# Editing a minibinder against a DUF2188 domain-containing protein

The target is a DUF2188 domain-containing protein from Burkholderiales.

Target sequence: MATTLRHRSTDIVTLEEGERIADKCVPGDIALVQEDGGWWTHFIGDDGSVESYDEAYPTYNQALWAAKAAAEYTSSTED

Starting binder: NNEELENEKMDAMLPVAVEYGMMVAEKKMSEGEAQKVIEKLEEEARNMGVQEENVEGLVLILHLIVKLALKRMQ

Backbone model:
């Protein structure tokens, strides 16, 4: 079951193996997904598009810190 | 314990990394200028006592924020 942490008005959703972003996330979410040796961040846009960064983080904690940083950035730039 | 203390240090450094990444993007810094900002972030993290593997994590955060900010500016 996916778990959600809310940071700076952004939901950071950690997916389990086999779970899909389309099923567990909504626009504005950041998804954390483990893939073969690393943790990936995915950013869900307002139109439902998913933008993924091209580097995996070596640990869940580093991916989570990155997601929190992105949420803080988004909050600081919100109109 | 050491993990809790490390998390507190990282929580304090996270906004600094965000601010530095935004600055690098907003000023459209050259690679050399950006490297000096990165070294300052690393120095501040080390002075706070952040472990080296997590100093590297803060640099990765700075790079992420630069990418996000540059994309927003397009």
């Amino acid at each position: 079951m996916a778990t959600t942490l809310r940071h700076r008005s952004t939901d950071i959703v950690t997916l389990e193996e086999g779970e899909r972003i389309a099923d567990k996330c909504v626009p504005g979410d950041i998804a954390l997904v483990q893939e073969d040796g690393g943790w990936w961040t995915h950013f869900i846009g307002d139109d439902g598009s998913v933008e993924s960064y091209d580097e995996a983080y070596p640990t869940y904690n580093q991916a989570l810190w990155a997601a929190k940083a992105a949420a803080e950035y988004t909050s600081s730039t919100e109109d | 314990n050491n993990e809790e203390l490390e998390n507190e240090k990282m929580d304090a450094m996270l906004p600094v990394a965000v601010e530095y990444g935004m600055m690098v993007a907003e000023k459209k810094m050259s690679e050399g200028e950006a490297q000096k900002v990165i070294e300052k972030l690393e120095e501040e993290a080390r002075n706070m006592g952040v472990q080296e593997e997590n100093v590297e994590g803060l640099v990765l955060i700075l790079h992420l924020i630069v990418k996000l900010a540059l994309k927003r500016m397009q």

All structures and binding effects described here are computed, and none has been measured.

## R72K

Is the R72K candidate a stronger binder than the starting design, our initial reference? No, it is predicted to be about equivalent, so the reference stays. In binder helix 3, R72 rests against target T77 and hydrogen bonds to its side chain and backbone. Lysine keeps only the side-chain bond, which suggests that arginine's extra contacts add little.

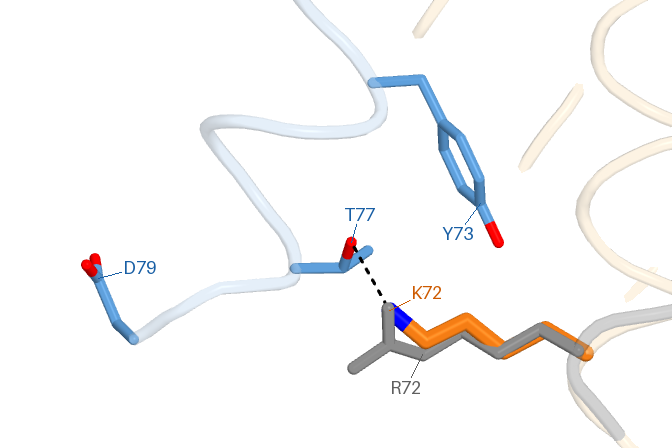
R72K, with the old side chain in gray, the new in orange, and target Y73, T77 and D79 in blue. In every panel, a dashed line is a polar contact in that particular model; the discussion ignores those that don't recur across predictions.

## A69T

We need a binder at least as good as the reference. Does A69T clear that bar? Yes, it is a predicted match, though it is not carried forward. The binder's A69, in helix 3, sits against target Y73. The larger threonine only grazes that ring, while binder L68 gains a backbone hydrogen bond to it, perhaps an even trade.

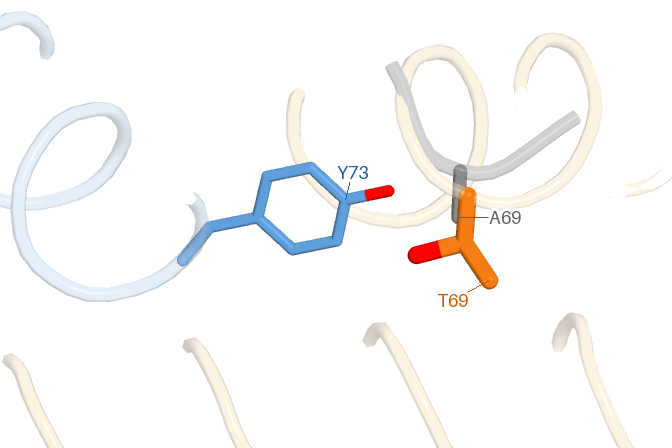
A69T beside target Y73.

## L60M

Does L60M lose or gain affinity relative to the reference? It is predicted to gain, and becomes the new reference. Both side chains lie against target Y57 from binder helix 3, so the contacts do not explain the difference. Flexible, unbranched methionine may simply fit the ring better.

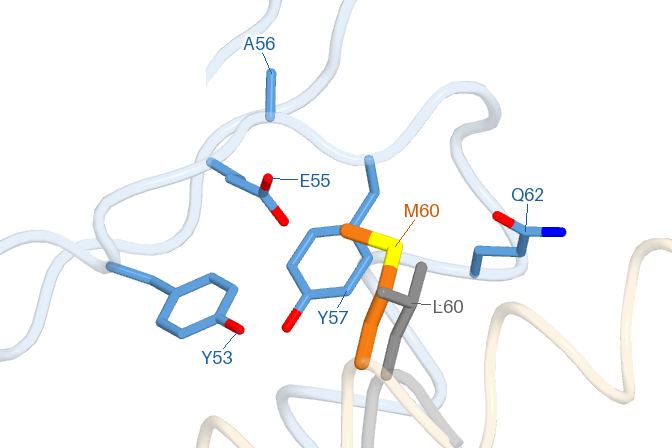
L60M with target Y53, Y57 and Q62.

## L14K

What is L14K likely to do to binding? The prediction is that it diminishes it. In binder helix 1, L14 touches target W65 and K68. Lysine leaves W65, lies along target K68 and A69, and forms a salt bridge with target E72. That charge pair apparently cannot replace a nonpolar side chain against the tryptophan.

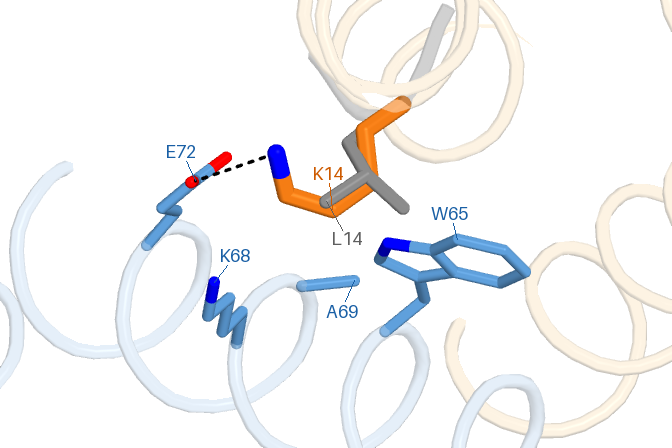
L14K with target W65, K68, A69 and E72.

## E3Q+N7M+L64S

What verdict would you give this combination? Unfavorable; computed binding goes down. In binder helix 1, E3Q gives up a faint touch on target N61, and position 7 still only skims target W65. In helix 3, L64 nestles among target F43, Y53 and A66. Serine keeps Y53 and hydrogen bonds to target Y57, but loses F43 and A66. An underfilled hydrophobic pocket is a plausible cause, though the edits cannot be judged separately.

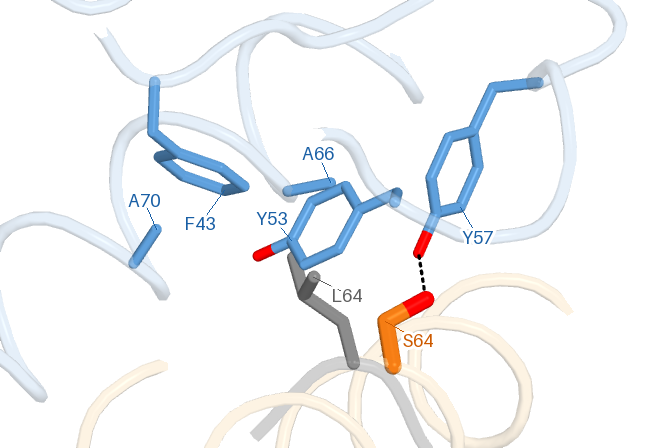
L64S with target F43, Y53, Y57 and A66.

## I61M+A69K+K71A

Does this candidate bind more strongly than the reference? No, it is predicted to be weaker. All the edits lie in binder helix 3. Methionine at 61 keeps target W65 but trades target A66 for target A69. Lysine at binder position 69 still meets target Y73, and K71A removes the salt bridge to target E51. The lost charge pair or the shifted packing could each be responsible.

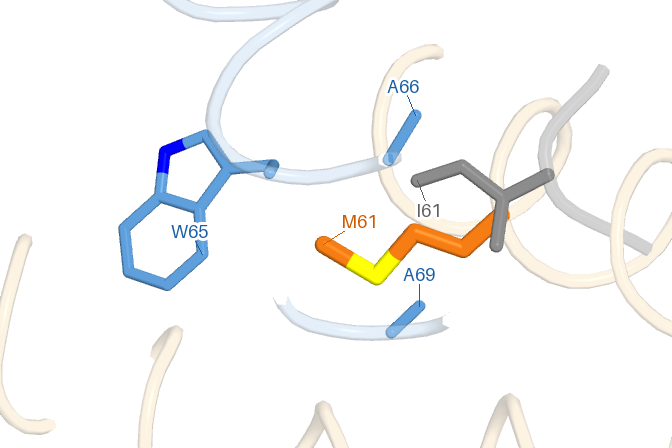
I61M with target W65, A66 and A69.

## L14D

Is L14D at least as good as the reference? No, in the prediction it falls far short. Where leucine leans on target W65 and K68, aspartate scarcely reaches W65. Its short, charged side chain probably covers the ring poorly and is costly to remove from water.

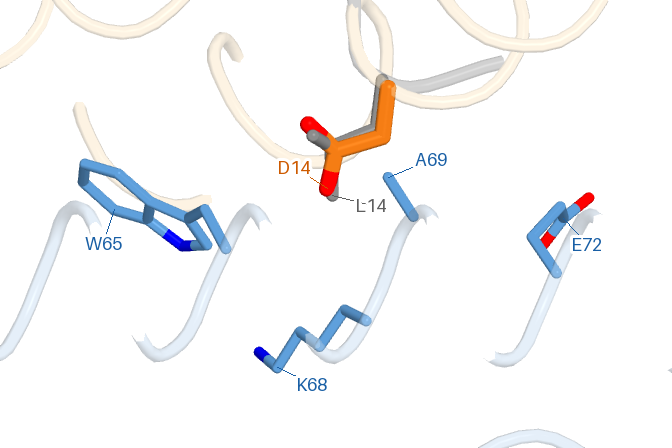
L14D with target W65, K68, A69 and E72.

## M10Q

Would you expect M10Q to lose or gain affinity? It loses predicted affinity. In binder helix 1, M10 lies against target W65. Glutamine keeps that contact and adds a backbone hydrogen bond to it, so the contacts alone do not explain the loss. The tryptophan may prefer a nonpolar neighbor.

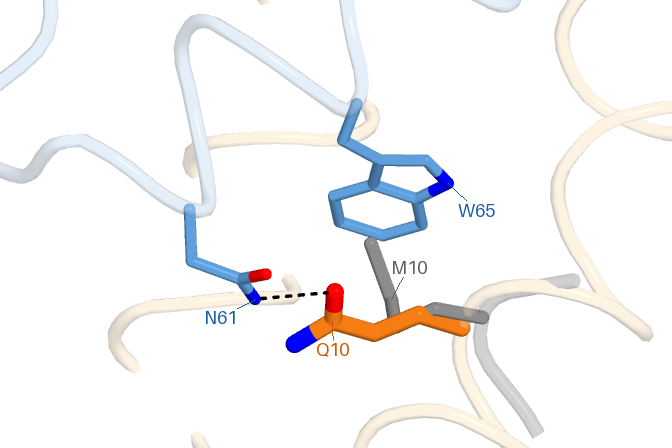
M10Q with target N61 and W65.

## D11E

What is D11E likely to do to binding? It is predicted to enhance it greatly, and joins L60M in the reference. In binder helix 1, aspartate has no lasting contact with the target. Glutamate, one carbon longer, forms a salt bridge with target K68, so reach seems to be what matters. Nearby, binder N7 gains a hydrogen bond to target W65, while binder L14 lets go of K68.

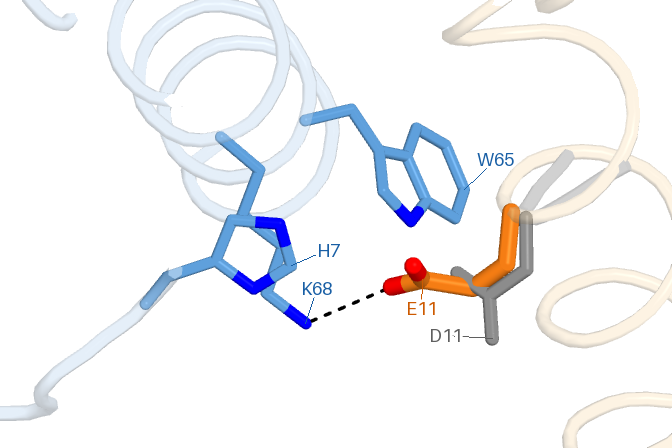
D11E with target H7, W65 and K68.

## L64F

How would you judge L64F? Unfavorable; modelled binding goes down. The reference's leucine touches target F43, Y53, D54 and A66, whereas phenylalanine retains only Y53. Binder K67 also loses its hydrogen bond to the Y53 backbone. The rigid ring probably fits this pocket poorly despite being hydrophobic.

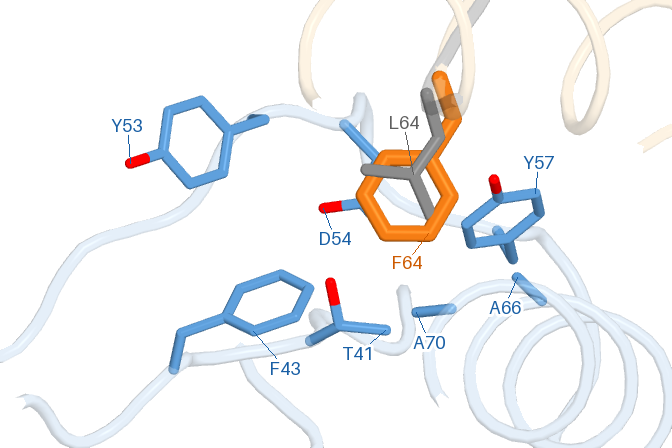
L64F with target F43, Y53, D54 and A66.

## I65V

Is I65V a stronger binder than the reference? No, it is computed to be weaker. From binder helix 3, I65 meets target A69 and Y73. Valine, one carbon smaller, loses the alanine and only brushes the tyrosine, likely leaving a gap.

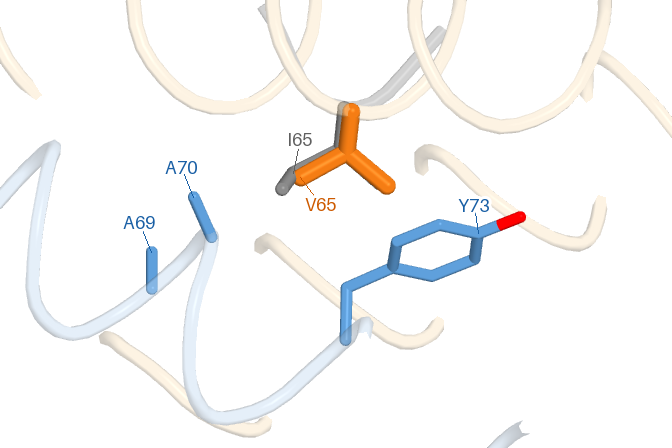
I65V with target A69, A70 and Y73.

## L64K

Does L64K meet the bar set by the reference? No, its predicted binding falls far below it. Lysine lies along target Y53 and Y57, giving up leucine's contacts with target F43, D54 and A66. Binder N54, K67 and R72 also lose hydrogen bonds to the target. Placing a charge in a largely nonpolar pocket is the likely cost.

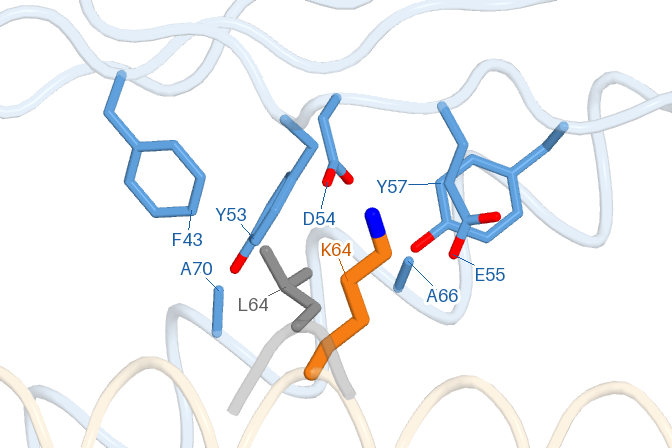
L64K with target F43, Y53, Y57 and A66.

## L14P+L64K+K67Q

Does this candidate lose or gain affinity? It is predicted to lose a great deal. In the reference, L14 meets target W65, L64 fills its pocket, and K67 rests on target Y53 and bonds to its backbone. The edited binder cannot be placed reliably, so its contacts are unknown. L64K is damaging alone, and proline may also disrupt helix 1.

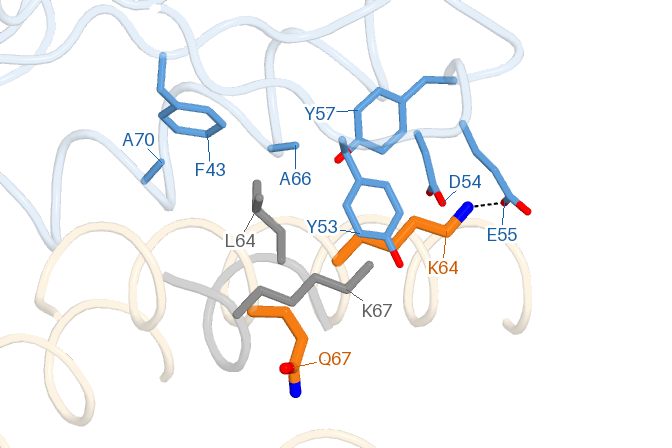
L64K+K67Q with target F43, Y53, D54 and Y57.

## N7L+P15N+I65L

What are these edits likely to do to binding? They are expected to diminish it sharply. In binder helix 1, N7 hydrogen bonds to target W65 and P15 grazes target E72; in helix 3, I65 meets target A69 and Y73. Leucine at 7 cannot form a side-chain hydrogen bond, but the new complex is too uncertain to reveal the cause.

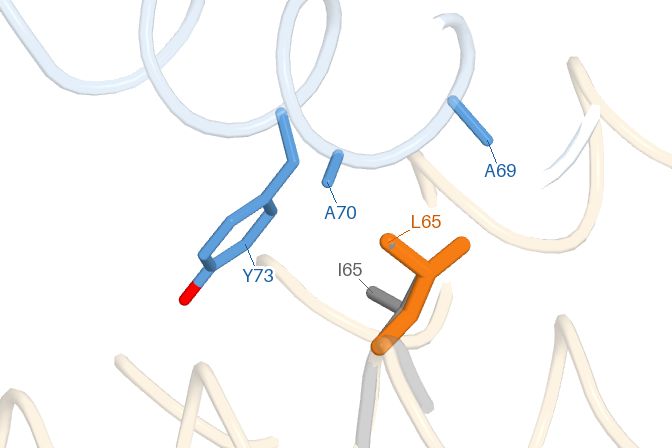
I65L with target A69, A70 and Y73.

## N2P+M60R+K67H

What verdict does this candidate earn? Favorable; predicted binding goes up, and all three edits enter the reference. Arginine at 60 keeps methionine's contact with target Y57, extends to target P58 and hydrogen bonds to target Q62. Histidine at 67 stays against target Y53 without the backbone bond, and position 2, in helix 1, remains free of the target. Arginine's long stem and polar tip may suit this site, but its contribution is not isolated.

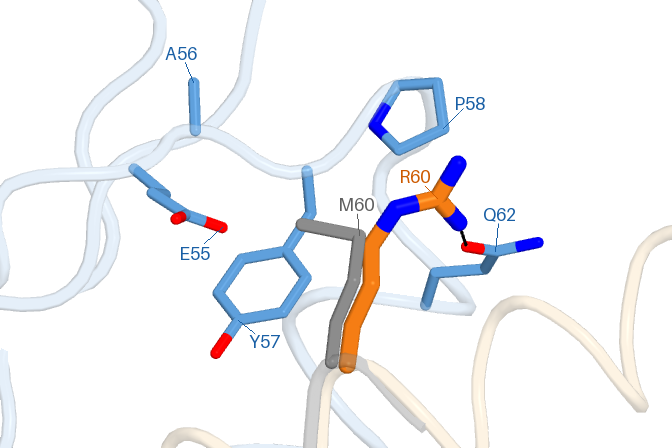
M60R with target Y57, P58 and Q62.

## H63D

Does H63D make a stronger binder than the reference? No, a weaker one is predicted. In binder helix 3, H63 lightly touches target Y53, and aspartate loses even that. Binder R60 also leaves target P58 and bonds to the backbone of target A56, while binder E53 loses its backbone bond to target Q62. The new negative charge may act indirectly, by redirecting R60.

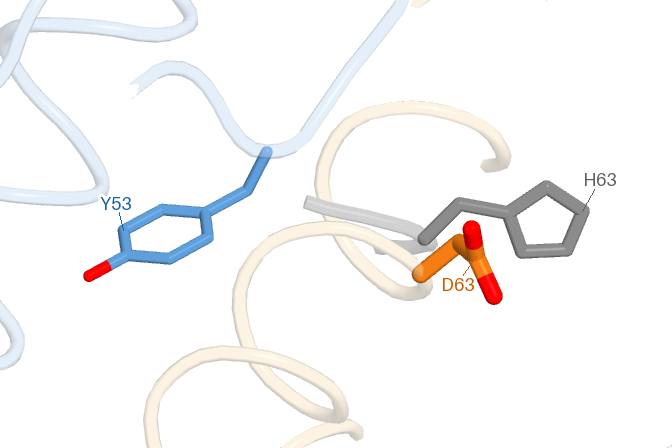
H63D beside target Y53.

## L14E+H63M+A69Y

Can this candidate at least match the reference? No, it is predicted to fall far short. Glutamate at 14 keeps target W65 and bonds to the backbone of target A69, but sits near the like charge of target E72. Methionine at 63 skims target Y53 as histidine does, and tyrosine at binder position 69 makes less contact with target Y73 than alanine. The salt bridge from binder E11 to target K68 also disappears. That loss and charge repulsion may both contribute, though no single edit can be blamed.

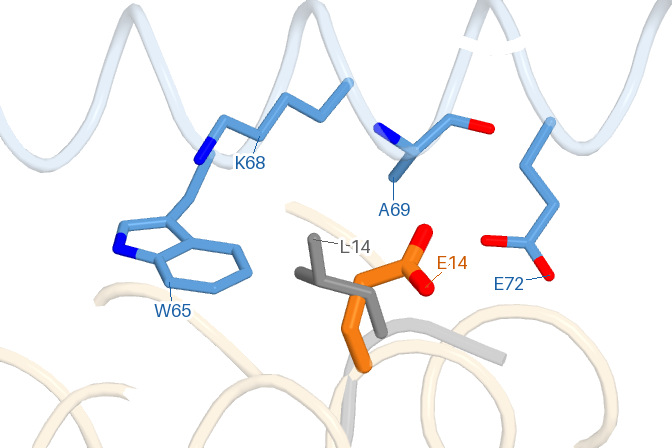
L14E with target W65, K68, A69 and E72.

## H63N

Does H63N lose or gain affinity? Neither, by prediction, and the reference keeps histidine. Asparagine makes the same glancing contact with target Y53. Since it is about the size of aspartate, this suggests that the trouble with H63D is its charge.

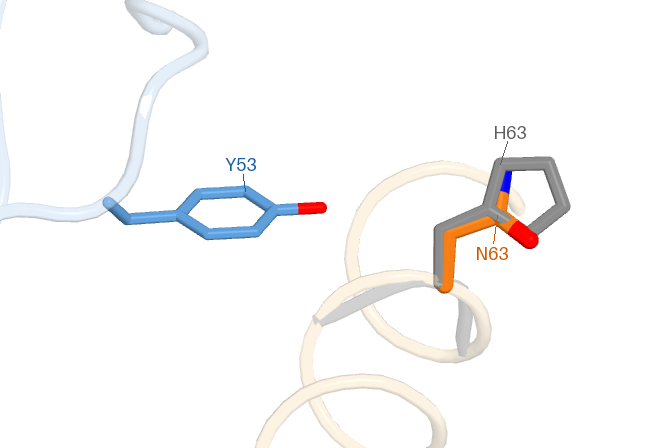
H63N beside target Y53.

## L14M+M22L+I65L

What is this combination likely to do to binding? It is predicted to diminish it greatly. Methionine at 14 spreads from target W65 onto target K68 and A69, while binder E11 loses its salt bridge and binder N7 and N54 lose their hydrogen bonds to the target. In helix 1, M22L loosens the contact with target Y73, whereas I65L keeps its partners. Methionine may crowd E11 away from K68, but the edits are not separated.

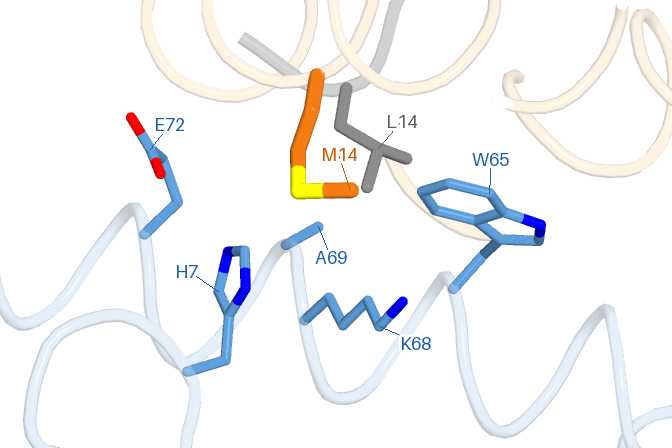
L14M with target W65, K68, A69 and E72.

## What the predictions favor

The best design overall is N2P+D11E+L60R+K67H relative to the start, and it is predicted to bind far better than that design.

Final sequence: NPEELENEKMEAMLPVAVEYGMMVAEKKMSEGEAQKVIEKLEEEARNMGVQEENVEGLVRILHLIVHLALKRMQ

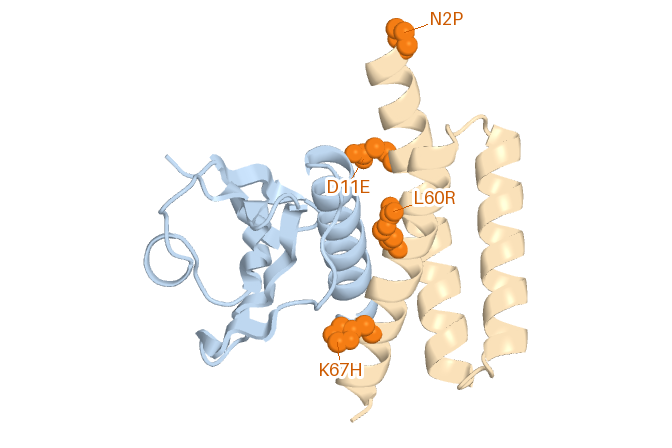
The final complex, with the target in pale blue, the binder in pale orange, and side chains that differ from the start as orange spheres.

The predictions favor a closely fitted nonpolar face on binder helices 1 and 3. Binder M10, L14 and I61 surround target W65, while binder V18, M22, I65, L68 and A69 gather around target Y73. Binder position 64 does best with leucine among target F43, Y53 and A66, and position 65 with isoleucine.

Around that core, they favor polar side chains long enough to reach a partner, most clearly glutamate at binder position 11 for target K68. The best design also pairs binder K71 with target E51, binder N7 with target W65, and binder N54 and R60 with target Q62. The binder tolerates H63N, A69T and R72K.

On the binder, the predictions argue against charges at 14 and 64, glutamine at 10, aspartate at 63, an aromatic ring at 64 and a smaller side chain at 65. Even swaps among similar hydrophobic residues call for care, and an added hydrogen bond or salt bridge does not appear to make up for lost nonpolar fit.